Substitutions in a helical minibinder against a Clostridium DUF4912 protein

A methionine on one of the target's strands is the landmark of this site, lying among a valine, a phenylalanine and a tyrosine, with polar residues around them. The target is a DUF4912 domain-containing protein from Clostridium, possibly just one domain of it, and the binder was a 94-residue helical design. All structures and effects on binding here are a model's predictions, presumably reasonable guesses, and none was measured.

Target sequence: MTQYEKSNIVLMVQSAHVVFCYYNISPMTIKEFEDIYGQDSWRNSKPILKVYEVKDGITKEIETIHLDSFADNWYINLKESNLNVFVKLGRLLPTGKLVFIAASNNVTTPRDTESENIEVHYINIRGNRLD

Starting binder: NKDPYENATEENLKLYLMVLRHRKEKARRLLEQLKEGKVSPEELFRIKKDFEEIARFLDMMMKYYGELITKNEEHRKNAEELEEILKEAKKLLQ

A model of the two together, with the target as the first chain:
């Protein structure tokens, strides 16, 4: 199961300007990558996130993030609120070639005013209100 | 209390379940590492930071998706298990 799982990258909204990004790289992805690009190519490459906005059916690259090599998550800070976004995870080879590994789901962040108005009470795991 | 931005799609909720399972499994491995008692100060610092991040993840998930998550038994079970692991880890890290 775990050895054969594909790699995943997932977005979750945290606030109007912050999106949580989680990624899990499978051993099979690393093996397949190195079968193509050579032994040790994975550890010699660098992780990159490309952030895309979708608006009116048009996809636009808005940011490139250079990730920490050992992290499995990243908090993406957006300059605007109310954006529909997704990301692609890639590996940047020493040659300058960017190899895309996975693409995330889409999420839409709230507007600044709606973020302040969308305060809900936490509900514990049994459905009872927290606080 | 509804998902005003349609972020809680069926596909997204499946992904969020996967992330929750992965965070729970990581938390369990970290807890086992703590219980073994052979953790260097550097390792202890990293473990503490990892538990703090996982706790923030659970808070965020419950804040934005709590009502939808608690309706799904698998989500609820994983969140309960994770919460228990975090409580036990907090005791060990005091």
């Amino acid at each position: 199961m775990t050895q054969y799982e594909k790699s995943n990258i997932v977005l979750m909204v945290q606030s109007a300007h912050v999106v949580f990004c989680y990624y899990n790289i499978s051993p099979m992805t690393i093996k397949e990558f190195e079968d193509i690009y050579g032994q040790d190519s994975w550890r010699n490459s660098k992780p990159i996130l490309k952030v895309y906005e979708v608006k009116d059916g048009i996809t636009k690259e808005i940011e490139t993030i250079h990730l920490d090599s050992f992290a499995d998550n990243w908090y993406i800070n957006l300059k605007e609120s109310n954006l529909n976004v997704f990301v692609k995870l890639g590996r940047l080879l020493p040659t300058g070639k960017l190899v895309f590994i996975a693409a995330s789901n889409n999420v839409t962040t709230p507007r600044d005013t709606e973020s302040e108005n969308i305060e809900v009470h936490y509900i514990n795991i049994r459905g009872n209100r927290l606080d | 209390n509804k998902d005003p931005y349609e972020n809680a799609t069926e596909e997204n909720l499946k992904l969020y379940l996967m992330v929750l399972r992965h965070r729970k499994e990581k938390a369990r491995r970290l807890l086992e590492q703590l219980k073994e008692g052979k953790v260097s100060p550097e390792e202890l610092f990293r473990i503490k930071k990892d538990f703090e991040e996982i706790a923030r993840f659970l808070d965020m998930m419950m804040k934005y998706y709590g009502e939808l998550i608690t309706k799904n038994e698998e989500h609820r079970k994983n969140a309960e298990e994770l919460e228990e692991i975090l409580k036990e880890a907090k005791k060990l890290l005091q």

At the start, binder helix 2 lay across the target's Val10, Met12 and Tyr22, while helix 3 covered Met12, Gln14 and Phe20. Each round was built on the template, meaning the best design up to then, and compared with it.

Round 1 tried Pro4Leu in helix 1, and it ranked better. The proline had only grazed target Ile118, whereas the leucine rested against target Val13 and Gln14. Binder Asn7 gave up its contacts with target Val107 and Thr108, but the longer nonpolar side chain apparently more than made up for them. This design became the template.

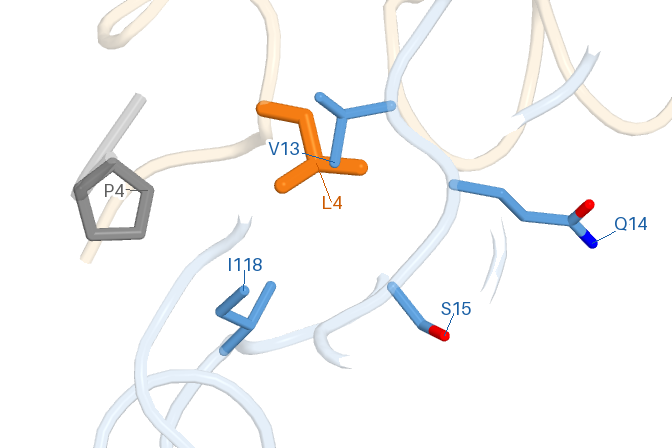
Pro4Leu near target Val13, Gln14 and Ile118, with the old side chain gray, the new one orange and target residues blue. Here and below, any dashes link polar atoms that lie close in one sampled model; some don't hold up in repeat predictions, and the text doesn't count them.

In round 2, Leu4Asp brought a large predicted loss. The aspartate kept no lasting contact with target Val13, Gln14 or anything else, and the binder moved on the target. A short, charged side chain is costly to take out of water and probably could not replace leucine's nonpolar surface.

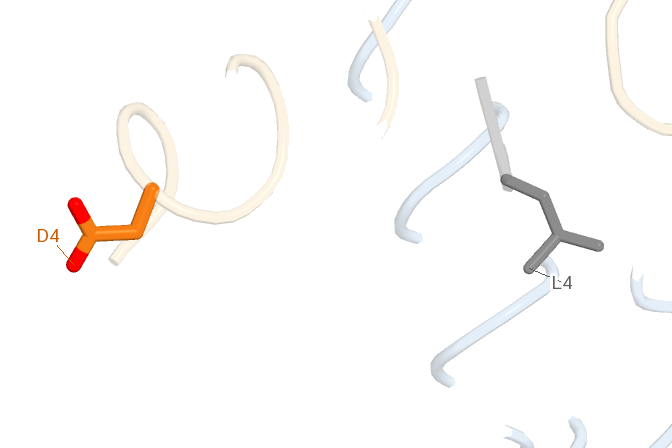
Leu4Asp, with the old binder laid onto the new pose and no target residue near enough to draw.

With Lys26Glu in round 3, the modelled interface deteriorated. This helix 2 lysine had formed a salt bridge with Asp72 on a target loop, and the glutamate put two negative charges close together instead. Binder His22 also lost its hydrogen bond to target Tyr22. Trading attraction for repulsion is the likely cause.

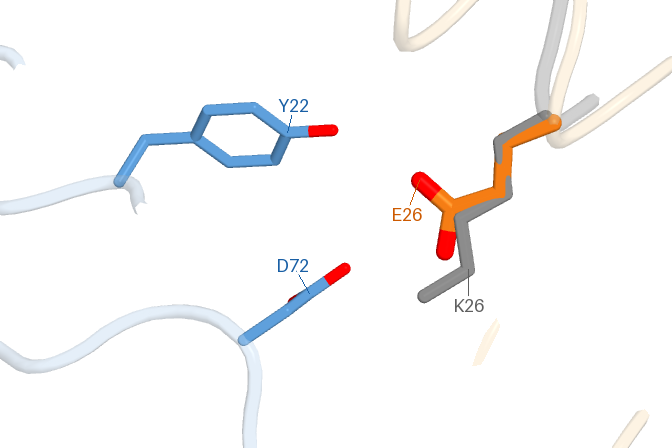
Lys26Glu with target Tyr22 and Asp72.

Round 4 combined Asn12Met + Tyr16Met + His22Glu + Glu53Gln and ranked far worse. The model could not place this binder reliably, so its new contacts are unknown. All four original residues had made hydrogen bonds to the target: Asn12 to Asn105 and the Asn106 backbone, Tyr16 to the Leu11 backbone, His22 to Tyr22, and Glu53 to Asn73. Disturbing so many together may have removed what fixed the binder's orientation.

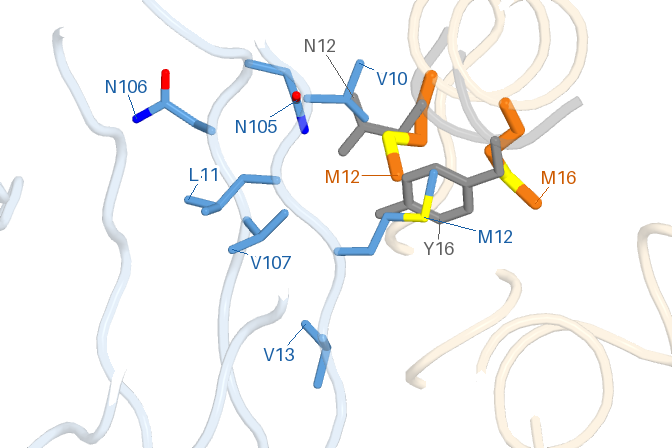
Tyr16Met and Asn12Met beside target Val10 to Val13 and Asn105 to Val107.

The round 5 variant, Lys2Pro + Tyr16Asn + Lys26Asn + Ala79Gly, was predicted to bind more weakly. Asn16 touched only target Met12, giving up the tyrosine's contacts with Val10 and Leu11. Asn26 hydrogen-bonded to target Tyr22, but as the binder repositioned, neither it nor binder Arg23 formed a salt bridge with target Asp72. Positions 2 and 79 had scarcely met the target, so the helix 2 changes are the likelier, though unproven, causes.

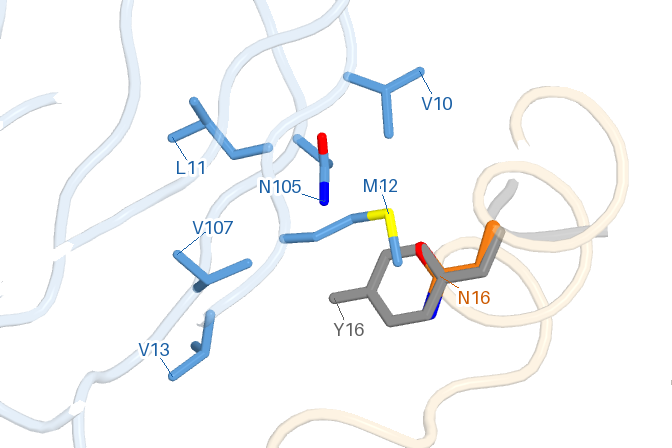
Tyr16Asn with target Val10, Leu11, Met12 and their neighbors.

A large predicted loss followed Asn1Pro + Asn12Tyr + Leu15Thr + Tyr64Thr in round 6. Tyr12 leaned on target Val107 without asparagine's hydrogen bonds, Thr15 kept target Val10 but let go of Asn105, and Thr64 only brushed target Gln14 and His121. Position 1 stayed clear of the target. The binder also moved, and its Tyr16 lost the backbone hydrogen bond, so several anchors weakened at once.

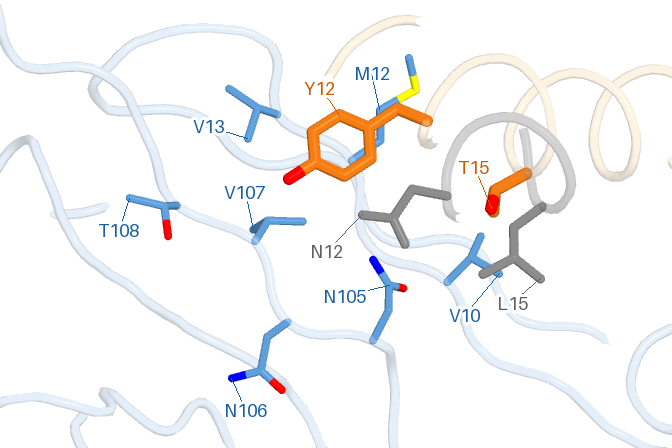
Asn12Tyr and Leu15Thr near target Val10, Asn105, Asn106 and Val107.

Lys26Arg, in round 7, ranked worse. Arginine kept the positive charge, yet made only glancing contact with target Asp72 where lysine had formed a salt bridge. Charge alone seems insufficient here, and the longer side chain with its flat tip may have fitted the gap less well.

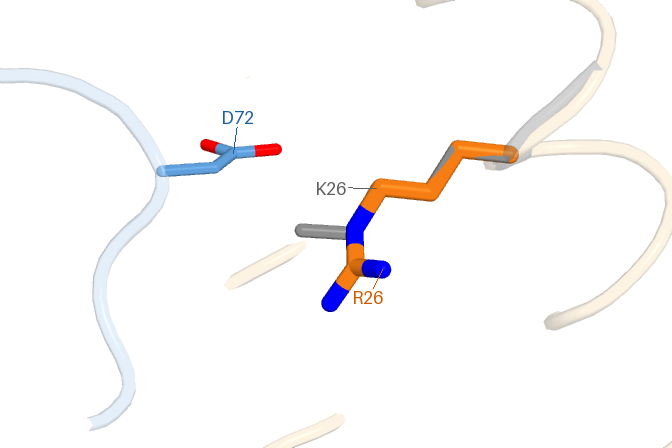
Lys26Arg and target Asp72, with the old binder laid onto the new pose.

Round 8 made Met60Val in helix 3, and the design was predicted to bind more weakly. The methionine had spanned target Met12, Gln14 and Phe20, while the valine reached only Met12. The binder settled differently, and its Tyr65 lost a hydrogen bond to the target Val13 backbone. A long, flexible side chain presumably covers this patch better than a short, branched one.

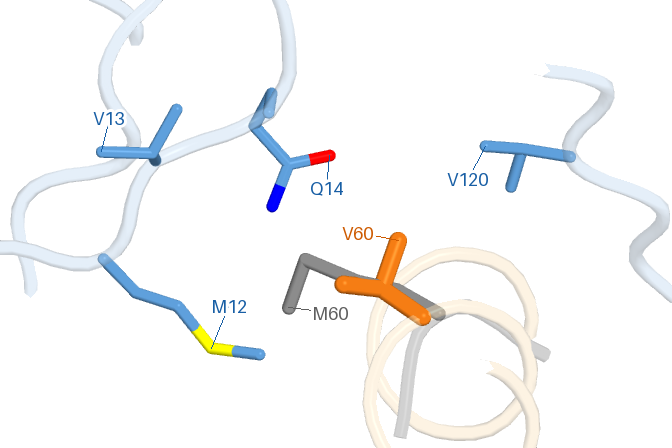
Met60Val near target Met12, Val13 and Gln14, with the old binder laid onto the new pose.

The modelled interface deteriorated sharply in round 9, with Leu15Phe + Arg21Gly + Met60Ile + Arg76Lys. Phe15 kept leucine's partners, target Val10 and Asn105, and positions 21 and 76 had little or no contact before or after. Ile60 retained only target Gln14, echoing valine's reduced reach. Glycine may also have destabilized helix 2, so the loss cannot be pinned on position 60.

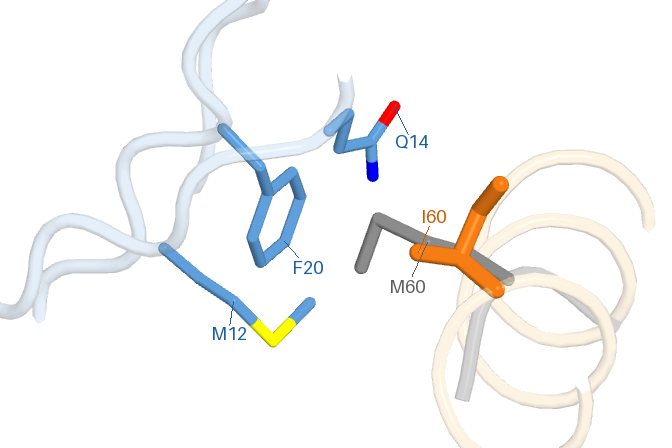
Met60Ile with target Met12, Gln14 and Phe20.

Round 10, Val19Ser, ranked far worse. This helix 2 valine had sat against both target Val10 and Tyr22, and the serine kept only Tyr22. Nearby, binder Met18 left target Asn8, and binder His22 lost its hydrogen bond. A small hydroxyl side chain probably left a poorly filled, polar spot in the nonpolar center of the interface.

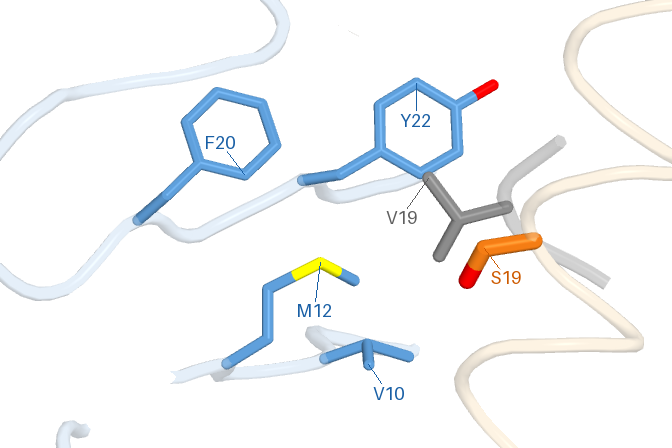
Val19Ser among target Val10, Met12, Phe20 and Tyr22.

Tyr16Ile gave a large predicted loss in round 11. The tyrosine had lain along target Val10, Leu11 and Met12 and hydrogen-bonded to the Leu11 backbone. Isoleucine touched Met12 alone, as asparagine had, and the binder changed position. Hydrophobicity was apparently not enough, though this substitution cannot separate the value of the ring from that of its hydroxyl.

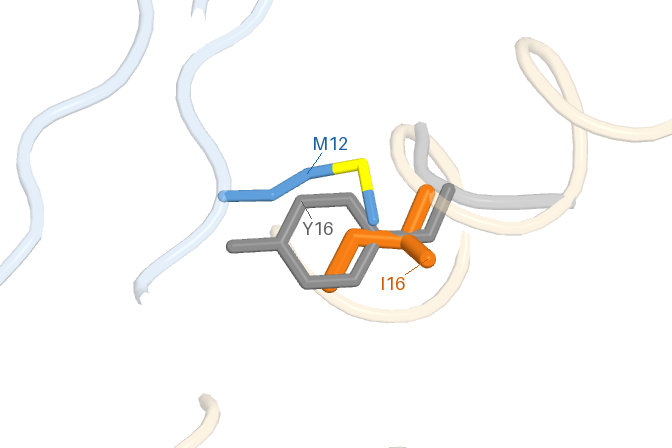
Tyr16Ile and target Met12, with the old binder laid onto the new pose.

For round 12, helix 3 received Phe45Glu + Arg56Lys + Asp59Asn + Lys63Arg, and the modelled interface improved. Lys56 lay against target Tyr75, which the arginine had only skimmed, while position 63 lost its contact with target Val120. Positions 45 and 59 had no lasting target contact in either design. Lysine's carbon chain against the ring could have helped, but the contacts explain little and no substitution was isolated. All four entered the template.

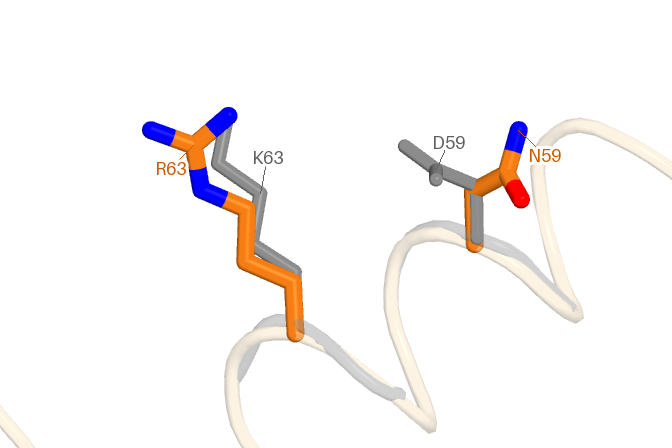
Lys63Arg and Asp59Asn, with the old binder laid onto the new pose and no target residue within drawing range.

Round 13 introduced Val19Ile + Glu53Met + Lys56Phe + Phe57Ser and ranked far worse. No trustworthy placement emerged. In the template, Val19 had met target Val10 and Tyr22, Glu53 had been near Asp72, Lys56 had touched Tyr75, and Phe57 had covered Met12 and Phe20. Losing that last ring is a plausible cause, but crowding at position 19 or the other changes could have contributed.

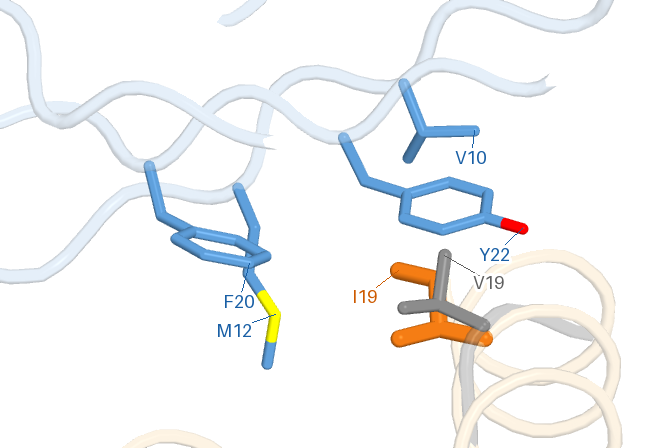
Val19Ile laid onto the earlier design's pose, with target Val10, Met12, Phe20 and Tyr22.

In round 14, Glu53Arg was predicted to bind more weakly. The glutamate had sat near the like-charged target Asp72, so reversing its charge might have been expected to help. However, the arginine formed no salt bridge, merely brushing target Ala71 and Asn73 as the binder moved. The contacts do not clearly explain the loss, though arginine may have competed with binder Arg23 and Lys26.

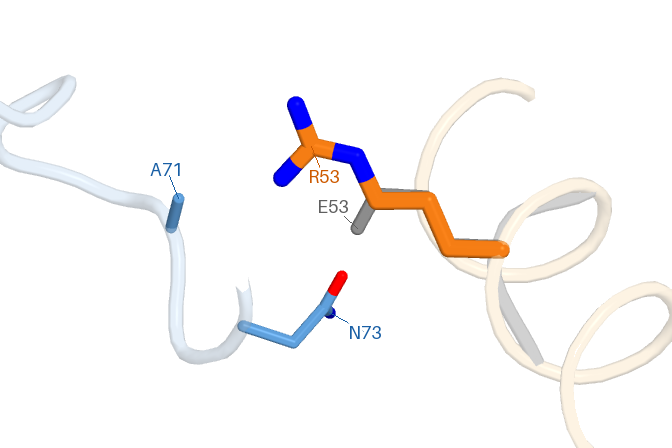
Glu53Arg near target Ala71 and Asn73, with the old binder laid onto the new pose.

Lys26Phe made the modelled interface deteriorate greatly in round 15. The salt bridge to target Asp72 vanished, the ring found no stable partner, and the binder was displaced. Together with the glutamate and arginine results, this suggests that the position needs both lysine's charge and its shape.

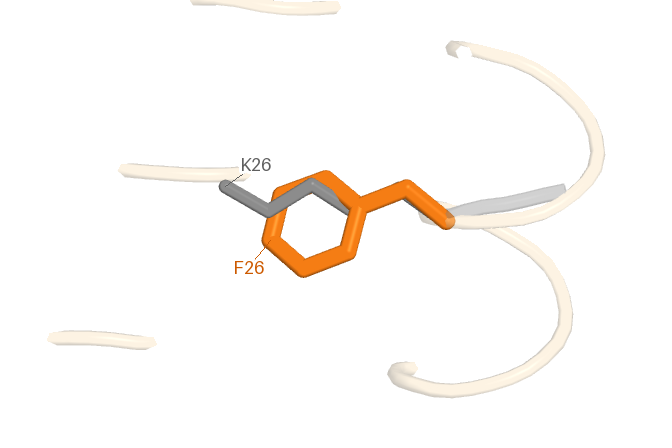
Lys26Phe, with the old binder laid onto the new pose and no target residue close enough to show.

Round 16 carried Leu4Tyr + Leu15Tyr + Lys49Trp + Phe57Ile, for a large predicted loss. Tyr4 met target Thr108 instead of Val13, Gln14 and Pro110, and Ile57 lost phenylalanine's hold on target Met12 and Phe20. Tyr15 kept the old partners, and position 49 remained out of contact. The repositioned binder picked up contacts with target Leu130, which apparently did not offset those lost in the center.

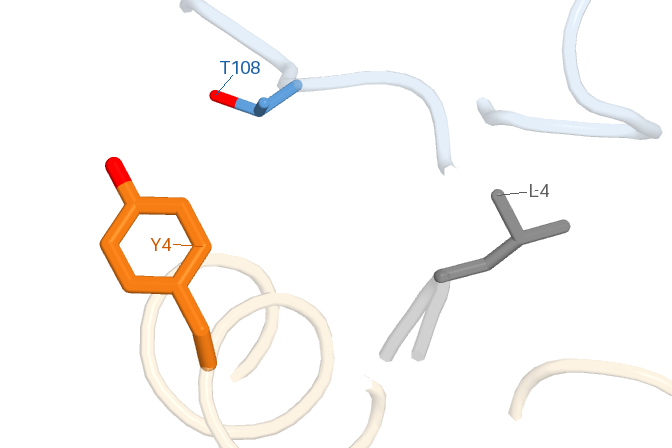
Leu4Tyr and target Thr108, with the old binder laid onto the new pose.

His22Ile + Lys26Tyr + Glu53His + Tyr64Ala, in round 17, was predicted to bind far more weakly. Ile22 lost histidine's hydrogen bond and contact with target Tyr22, and Tyr26 lost the bridge to target Asp72. His53 met target Tyr75, while Ala64 dropped a faint contact with target Gln14. The binder moved as well. Losing two polar links from helix 2 probably mattered, although neither was isolated here.

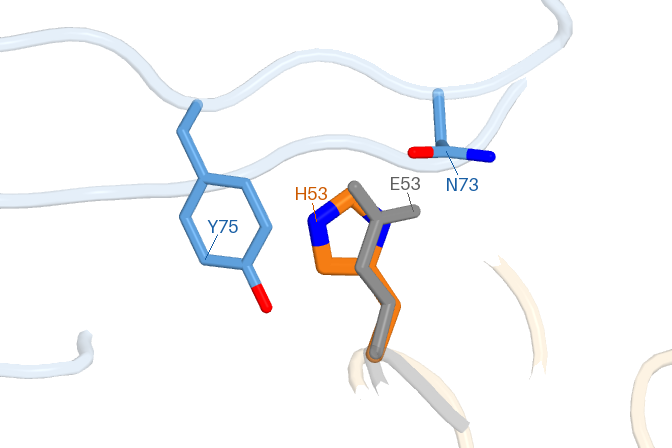
Glu53His near target Asn73 and Tyr75, with the old binder laid onto the new pose.

Round 18 tested Leu4Ser, which ranked far worse. Serine held none of leucine's contacts with target Val13, Gln14 and Pro110, and the binder sat differently. Since a neutral polar residue fared poorly just as aspartate had, the missing nonpolar bulk is a likelier explanation than charge.

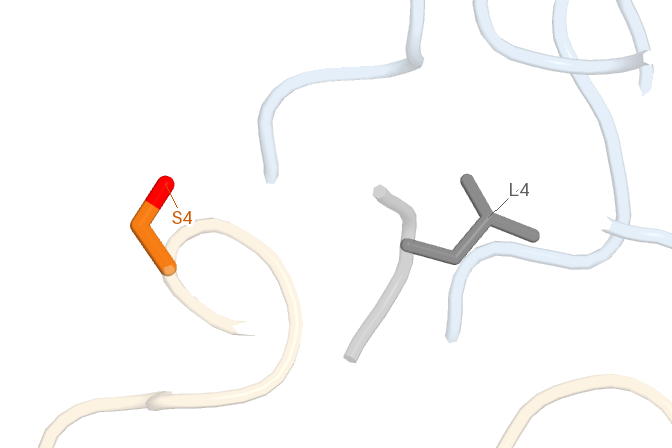
Leu4Ser, with the old binder laid onto the new pose and no target residue near enough to appear.

In round 19, Tyr65Ile produced a large predicted loss. This helix 3 tyrosine had rested on target Met12 and hydrogen-bonded to the Val13 backbone, and isoleucine did neither. The binder moved, pulling its Leu4 off target Val13 and Gln14. As at position 16, tyrosine seems to have offered both a broad nonpolar face and the reach to bond with a strand.

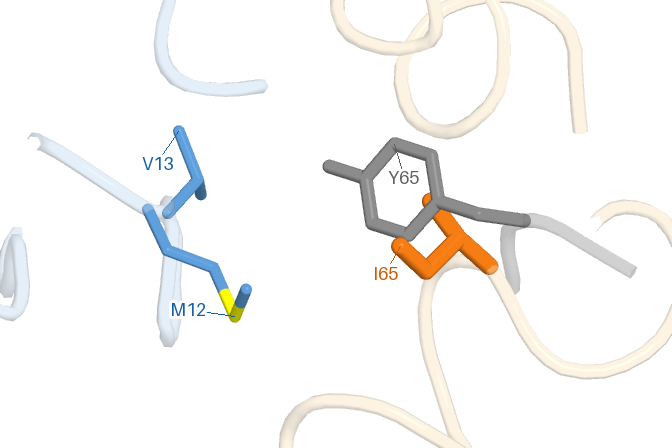
Tyr65Ile with target Met12 and Val13.

The best design overall was the round 12 template, carrying Pro4Leu + Phe45Glu + Arg56Lys + Asp59Asn + Lys63Arg. It ranked far better than the start, and its interface was predicted with confidence.

Final binder: NKDLYENATEENLKLYLMVLRHRKEKARRLLEQLKEGKVSPEELERIKKDFEEIAKFLNMMMRYYGELITKNEEHRKNAEELEEILKEAKKLLQ

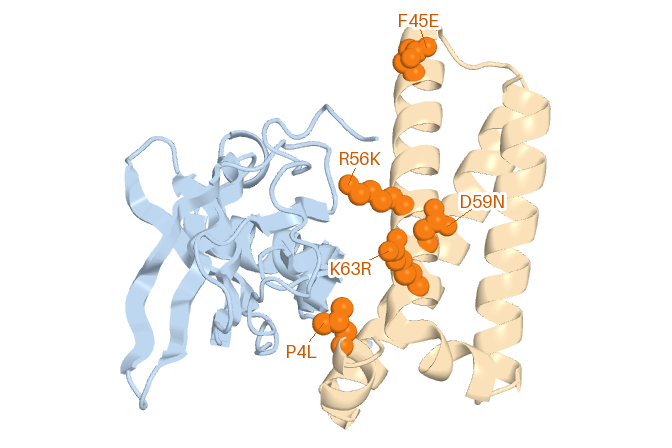
The whole final complex, with the target pale blue, the binder pale orange and side chains that differ from the start as orange spheres.

The predictions favor a binder that covers the target's Val10, Met12, Phe20 and Tyr22 with well-fitted nonpolar side chains. Single substitutions support a compact valine at binder position 19, a long methionine at 60, and tyrosines at 16 and 65 that both touch target Met12 and hydrogen-bond to the neighboring backbone. They also support leucine at 4, against target Val13, Gln14 and Pro110, and specifically lysine at 26, paired with target Asp72.

Binder Asn12, Leu15, His22 and Phe57 look worth keeping, and Lys56 may help, though these were changed only in groups. Binder Arg23 and Met61 sit in the interface but were never varied. The predictions argue against small polar residues at 4 and 19, shorter branched ones at 16, 60 and 65, and assuming that any positive side chain placed near target Asp72 will form a salt bridge.